Mutations in a minibinder against a TumE family toxin-antitoxin protein

Target, a TumE family protein from Gammaproteobacteria: MNPDQGMENLLEMNGWIIQQERGYWVRLEAWRVEPSEHIPHGIRYNLTLHDHHNQRLMGFDNAHVPKAGRKRGYKGRIVEYDHQHTDMNCKGEPYCFESPAQLIEDFWTAVDDCLKKHGVIG

Starting binder, 94 residues: QRWVERVRVPPFTRRTLDPHSSLSEFRTRLRGFAYVERLPSDDPNAEVWLFRLYAAGRDADDDPAAYVFRVIVREAADGRLAEVVITRERRPRQ

Folding the sequences together gives this model.
């Protein structure tokens, strides 16, 4: 695969809802933004997996960066990390964004792992 | 099939179906993927497409596609996309 193809693939899948087994489903959101301190690679994304009751099971995102830092406007105990690392993996940990192609790979790997843990696939 | 009926809960149906998209525009976006093919359809009002993506650093000549998607597309009378259903297909590795 041409390395640049990963970017085009990611952006072209923006708005897609992809069916999985047993009524589980994936939503992909991705678009270009002006690069900034919080998003130096210039891509906003929110990639999520949901169960058959439409409950979010996991996701990779950088679309929910709190204003003025998490320390002041932060509600409860959702995330304890500072806001210098906006990319997050499915466990809410900082995610090292390397490329769109790698993001796509890591997300789908995490989807399959989650589906296996829930007994959706073998 | 049942997923389509149950997944209408998210208010993002407009984001899934771009209100200005046409079937021609959607086909153009589809051809941006490395490997795309049109499959026969039993429904004369629907098109079926298969998309293949490969893992980072691989291409079609080295390995089977890591990700295969089936897309069923219907067009409204005004040329807008009326329905897009996308399913990830799993294929056993040989």
């Amino acid at each position: 695969m041409n390395p640049d193809q990963g970017m085009e693939n990611l952006l072209e899948m923006n708005g897609w809802i992809i069916q999985q087994e047993r009524g589980y489903w994936v939503r992909l959101e991705a678009w270009r933004v002006e690069p900034s301190e919080h998003i130096p690679h210039g891509i906003r994304y929110n990639l999520t997996l949901h169960d058959h009751h439409n409950q979010r099971l996991m996701g990779f995102d950088n679309a929910h960066v709190p204003k003025a830092g998490r320390k002041r406007g932060y509600k409860g105990r959702i995330v304890e990390y500072d806001h210098q690392h906006t990319d997050m993996n499915c466990k809410g940990e900082p995610y090292c964004f390397e490329s769109p192609a790698q993001l796509i790979e890591d997300f789908w790997t995490a989807v399959d792992d989650c589906l296996k843990k829930h007994g959706v696939i073998g | 099939q049942r997923w389509v009926e149950r997944v209408r809960v998210p208010p993002f149906t407009r984001r899934t179906l771009d209100p200005h998209s046409s079937l021609s525009e959607f086909r153009t976006r589809l051809r941006g993927f490395a490997y795309v093919e049109r499959l026969p359809s039993d429904d004369p009002n629907a098109e079926v497409w298969l998309f293949r993506l490969y893992a980072a650093g691989r291409d079609a000549d080295d390995d089977p596609a890591a990700y295969v998607f089936r897309v069923i597309v219907r067009e409204a009378a005004d040329g807008r996309l009326a329905e897009v259903v996308i399913t990830r297909e799993r294929r056993p590795r040989q």

The site combined a hydrophobic surface (target Met13, Trp16, Ile18 and Trp108) with acidic neighbors (target Glu12, Glu21 and Asp112). Binder Phe33, Phe51, Leu53, Tyr67, Phe69 and Ile86 covered the surface, while binder Arg29, Arg88 and Arg90 met the acids. The binder's fourth strand paired with the backbone of target Gln19.

All structures and binding effects were computed, and confirming them would require experiments. Below, residues belong to the binder unless marked as the target's.

1. Proline 10 to tyrosine with glycine 32 to tyrosine left predicted binding about the same. In the helix, Tyr32 lay against target Glu12 and made a backbone hydrogen bond to target Gln5, while Tyr10 found no lasting partner. The starting binder remained the working design.

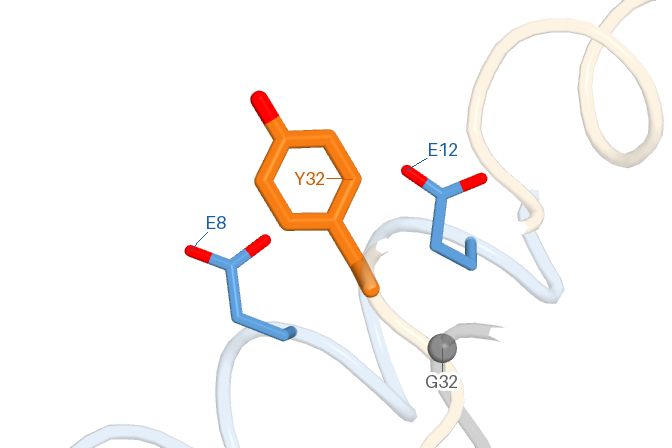
Glycine 32 to tyrosine near target Glu8 and Glu12, with the old residue gray, the new one orange and target residues blue. Dashes in these pictures mark polar contacts in a single prediction; some don't hold up in repeat predictions, and the text doesn't count them.

2. Threonine 16 to alanine with threonine 87 to tryptophan was level by the score and was not kept. On the fourth strand, Trp87 extended threonine's contact with target Gln19 to target Gln20, without evident benefit. Position 16 still only grazed target Ile17.

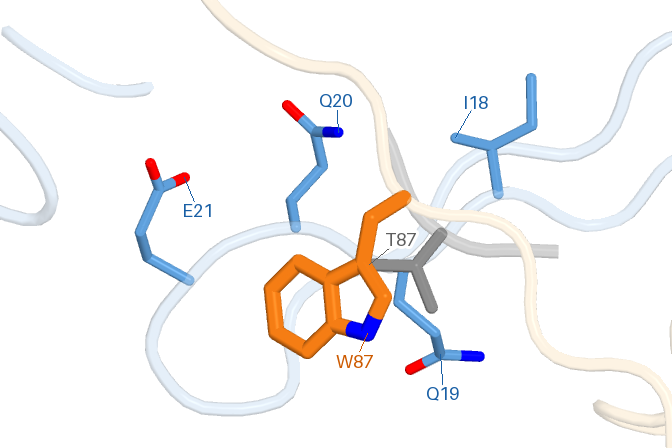
Threonine 87 to tryptophan beside target Ile18, Gln19, Gln20 and Glu21.

3. Arginine 6 to proline with phenylalanine 12 to leucine was predicted to strengthen binding, and both were carried forward. Neither original loop residue had a stable contact, but Leu12 settled against target Ile17 and Arg27. This packing may explain the gain, although neither mutation was tested alone.

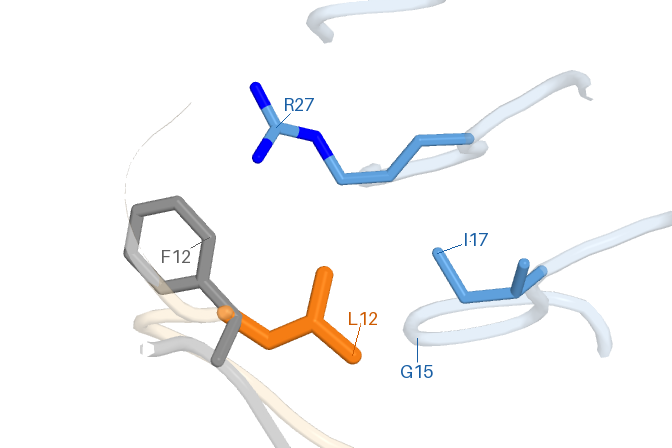
Phenylalanine 12 to leucine near target Gly15, Ile17 and Arg27.

4. Threonine 13 to proline with leucine 50 to arginine was favored by the calculation, and this candidate became the working design. Neither position engaged the target before or after, so direct contacts did not explain the result. The binder did shift, bringing Tyr54 against target Gln5 and the Gly32 backbone into a hydrogen bond with target Asn9.

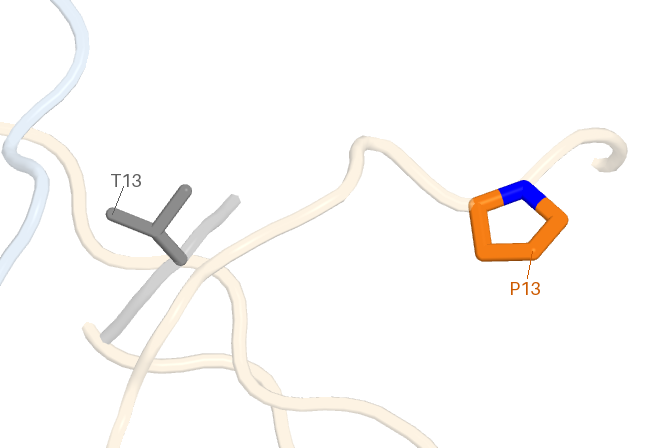
Threonine 13 to proline, with the old binder superposed on the new pose and no target residue near enough to draw.

5. With aspartate 18 to methionine and arginine 29 to tyrosine, predicted binding was essentially unchanged, and neither was retained. Tyr29 kept the helix's packing against target Glu12 but replaced the salt bridge with a hydrogen bond, suggesting that a positive charge was dispensable there. Position 18 stayed out of the interface.

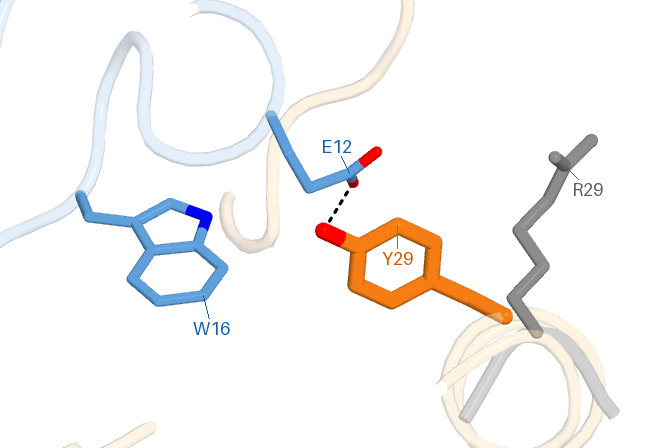
Arginine 29 to tyrosine near target Glu12 and Trp16, with the old binder superposed on the new pose.

6. Phenylalanine 51 to asparagine with valine 85 to isoleucine was far inferior by the score and was discarded. Phe51, on the second strand, had rested against target Trp16, whereas Val85 had only brushed target Gln19. The candidate could not be placed reliably on the target. Exchanging an aromatic ring for a small polar amide seemed the likelier cause.

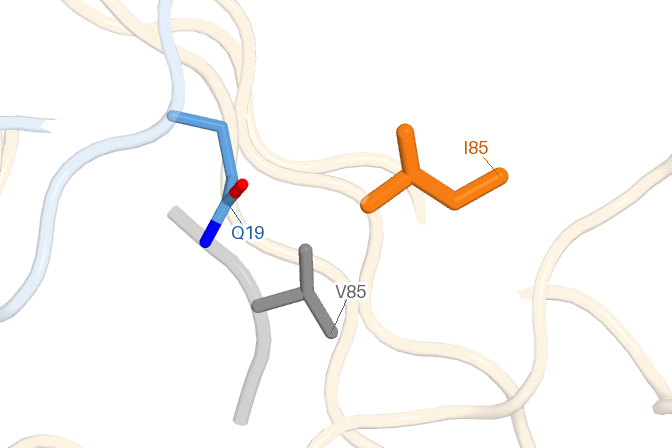
Valine 85 to isoleucine near target Gln19, with the candidate superposed on the earlier pose.

7. Proline 19 to serine with phenylalanine 51 to tryptophan weakened the modelled interaction and was dropped. Position 19 had no lasting contact in either form. Trp51 kept target Trp16 and also reached target Asn9 and Met13, but Phe33 lost those same partners. The larger ring may have displaced its neighbor.

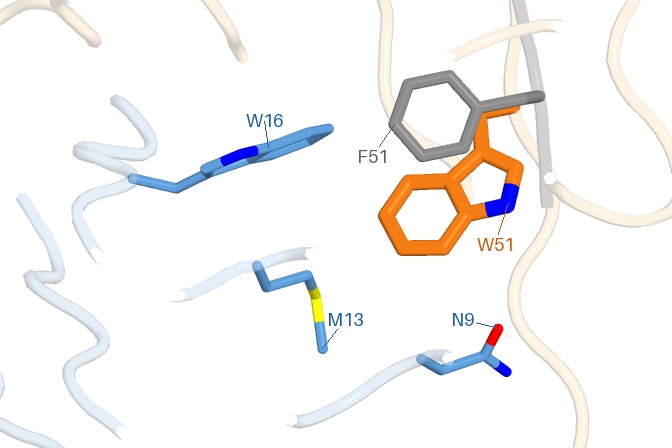
Phenylalanine 51 to tryptophan among target Asn9, Met13 and Trp16.

8. Alanine 56 to valine with arginine 90 to valine was disfavored by the calculation and set aside. Val56 turned a glancing loop contact into packing against target Ala101, Gln102 and Glu105. Val90, however, gave up arginine's salt bridges to target Glu21 and Asp112 and its contact with target Ile121. Losing the charge beside this acidic patch probably outweighed the added packing.

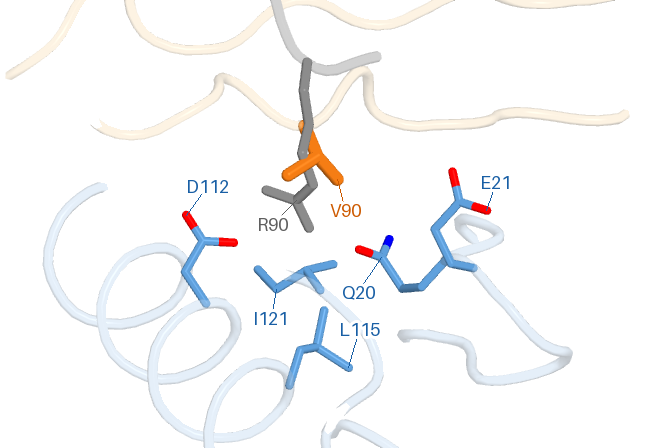
Arginine 90 to valine near target Glu21, Asp112 and Ile121.

9. After glycine 32 to serine and phenylalanine 69 to glycine, predicted binding was weaker, so the working design stood. Ser32 preserved the backbone hydrogen bond to target Asn9. Gly69 lacked the ring that had covered target Ile18 and Trp108, which plausibly left a hydrophobic gap and loosened the third strand.

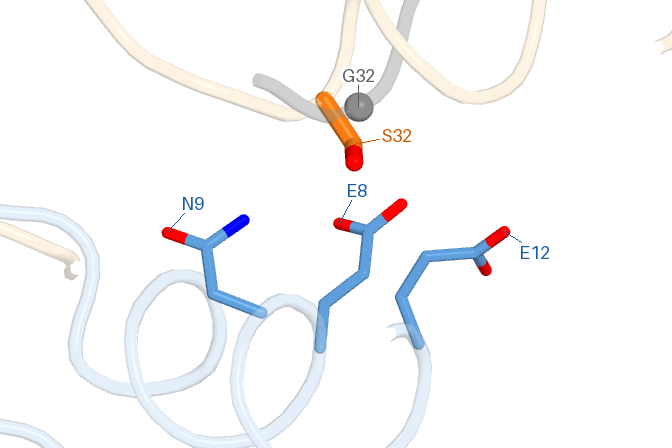
Glycine 32 to serine beside target Glu8, Asn9 and Glu12.

10. Phenylalanine 69 to proline with arginine 88 to phenylalanine was strongly disfavored by the calculation and was rejected. No dependable pose emerged, leaving the new contacts unknown. The mutations removed both the ring against target Ile18 and Trp108 and the charge paired with target Asp112. Proline, which lacks a backbone amide hydrogen, may also have disrupted the sheet.

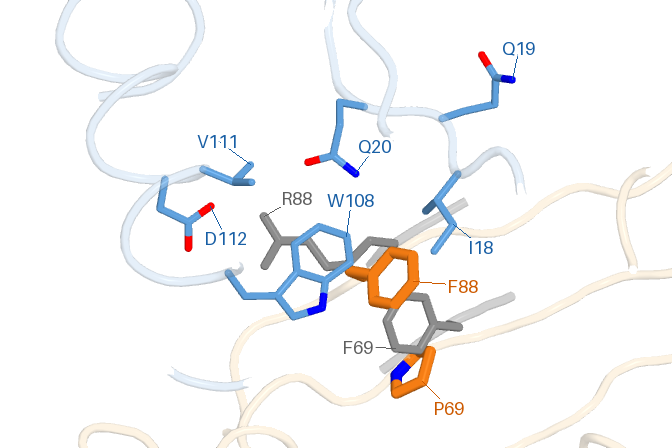
Phenylalanine 69 to proline and arginine 88 to phenylalanine near target Ile18, Trp108 and Asp112, with the candidate superposed on the earlier pose.

11. Arginine 88 to glutamine, made alone, strengthened the modelled interaction and entered the working design. Arginine had lain against target Trp108 and formed a salt bridge with target Asp112. Glutamine lost the bridge but kept the packing, hydrogen-bonded to target Gln20 and Trp108, and paired backbones with target Gln19. The shorter, neutral amide apparently suited these polar groups better.

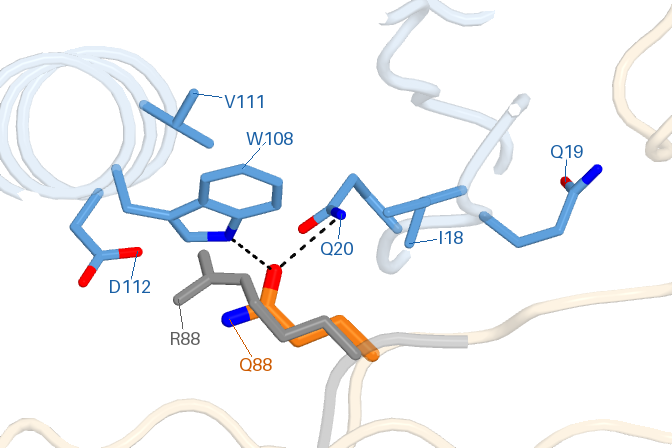
Arginine 88 to glutamine among target Gln19, Gln20, Trp108 and Asp112.

12. Proline 11 to asparagine with glutamine 88 to arginine was inferior by the score and was not adopted. Arg88 regained the salt bridge to target Asp112 and still bonded to target Gln20, but lost the hydrogen bonds to target Trp108 and Gln19. This agreed with candidate 11, although proline's faint contact with target Asn54 also disappeared.

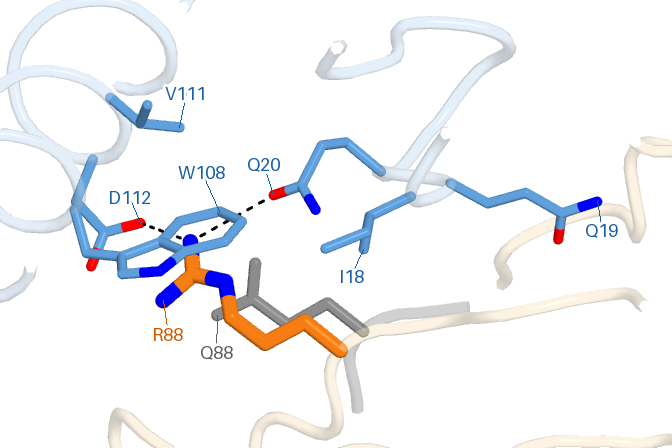
Glutamine 88 to arginine among target Gln19, Gln20, Trp108 and Asp112.

13. Proline 11 to lysine with phenylalanine 33 to tryptophan was predicted to weaken binding, and neither was kept. Lys11 found no stable partner. Trp33 retained target Glu12, Met13 and Trp16 but lost target Asn9, and Arg29 no longer bonded to the backbone of target Glu12. The bulkier ring may have fitted this surface less well.

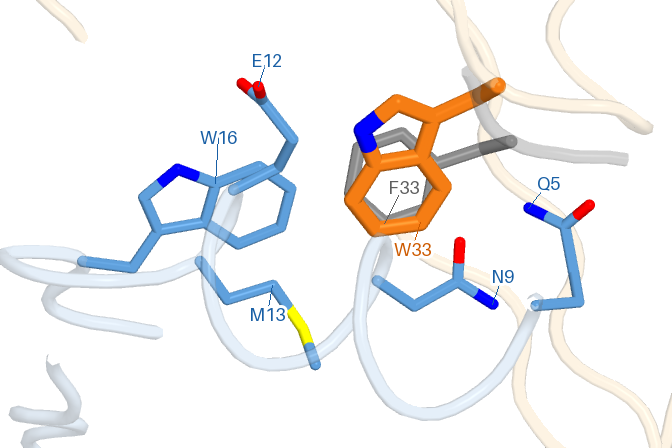
Phenylalanine 33 to tryptophan near target Asn9, Glu12, Met13 and Trp16.

14. With leucine 12 to glutamine and phenylalanine 33 to glutamate, the modelled interaction got weaker, and the candidate was discarded. Position 12 left target Ile17 and Trp25 for target Trp31 and Arg32, while Glu33 kept none of phenylalanine's contacts. A carboxylate was probably ill suited to a hydrophobic patch beside target Glu12, though the rearranged loop could also have contributed.

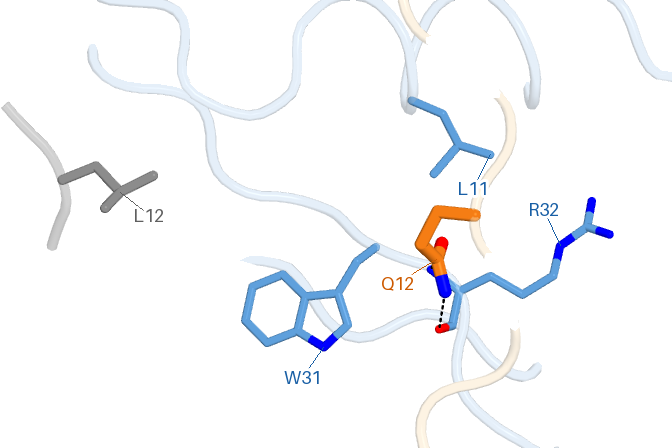
Leucine 12 to glutamine near target Leu11, Trp31 and Arg32, with the old binder superposed on the new pose.

15. Valine 9 to serine with alanine 55 to proline was superior by the score, and both joined the working design. Ala55 had scarcely reached target Glu105, whereas Pro55 nestled against Ala101, Ile104 and Glu105 on a target helix. Its ring may have added packing while stiffening the loop. Position 9 made no persistent contact, but an indirect contribution remained possible.

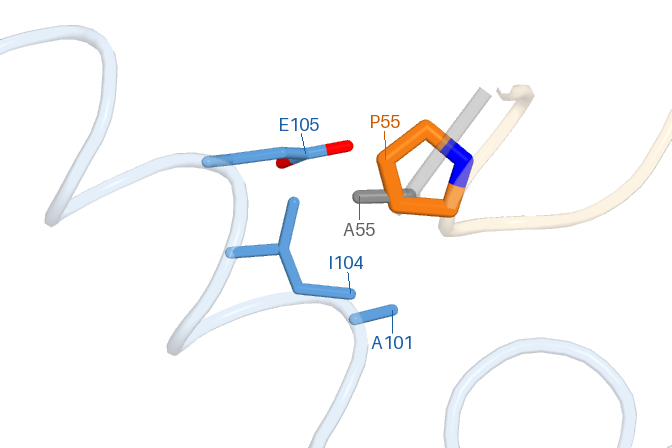
Alanine 55 to proline beside target Ala101, Ile104 and Glu105.

16. Proline 11 to asparagine with glutamine 88 to arginine, applied to the updated working design, gave weaker predicted binding and was not retained. Position 11 had no lasting contact. Arg88 bridged to target Asp112 and this time preserved the backbone pairing with target Gln19, but lost the hydrogen bonds to target Gln20 and Trp108. The bond to target Trp108 distinguished glutamine from arginine in every comparison, making it a plausible source of the preference.

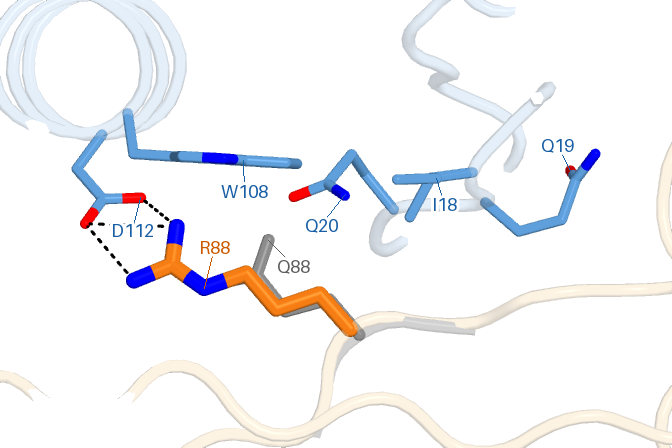
Glutamine 88 to arginine near target Ile18, Gln19, Gln20, Trp108 and Asp112.

Candidate 15 was the best design overall, far superior to the start by the score and with a confidently predicted interface. It carried Pro6, Ser9, Leu12, Pro13, Arg50, Pro55 and Gln88.

Final binder: QRWVEPVRSPPLPRRTLDPHSSLSEFRTRLRGFAYVERLPSDDPNAEVWRFRLYPAGRDADDDPAAYVFRVIVREAADGRLAEVVITQERRPRQ

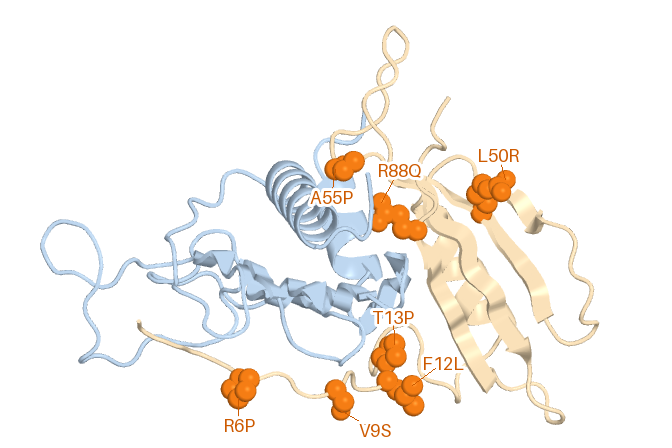
The final complex, with the target pale blue, the binder pale orange and side chains that differ from the start as orange spheres.

Overall, the predictions favored a hydrophobic face anchored by strand pairing with target Gln19. Phe33, Phe51 and Leu53 covered the patch around target Met13 and Trp16, while Tyr67, Phe69 and Ile86 covered that around target Ile18 and Trp108. The clearest preference was for hydrogen-bonding glutamine over arginine at position 88. Paired mutations also supported a positive charge at 90, near target Asp112, and a compact proline at 55. Leucine at 12 was less certain, since its contacts did not persist in the final model.

The calculation disfavored candidates that replaced the phenylalanines at 33, 51 or 69 with polar or strand-breaking residues, enlarged 33 or 51 to tryptophan, or removed the charge at 90, although each of these came with a second mutation. Side chains matched in size and polarity appeared to serve predicted binding better than added bulk.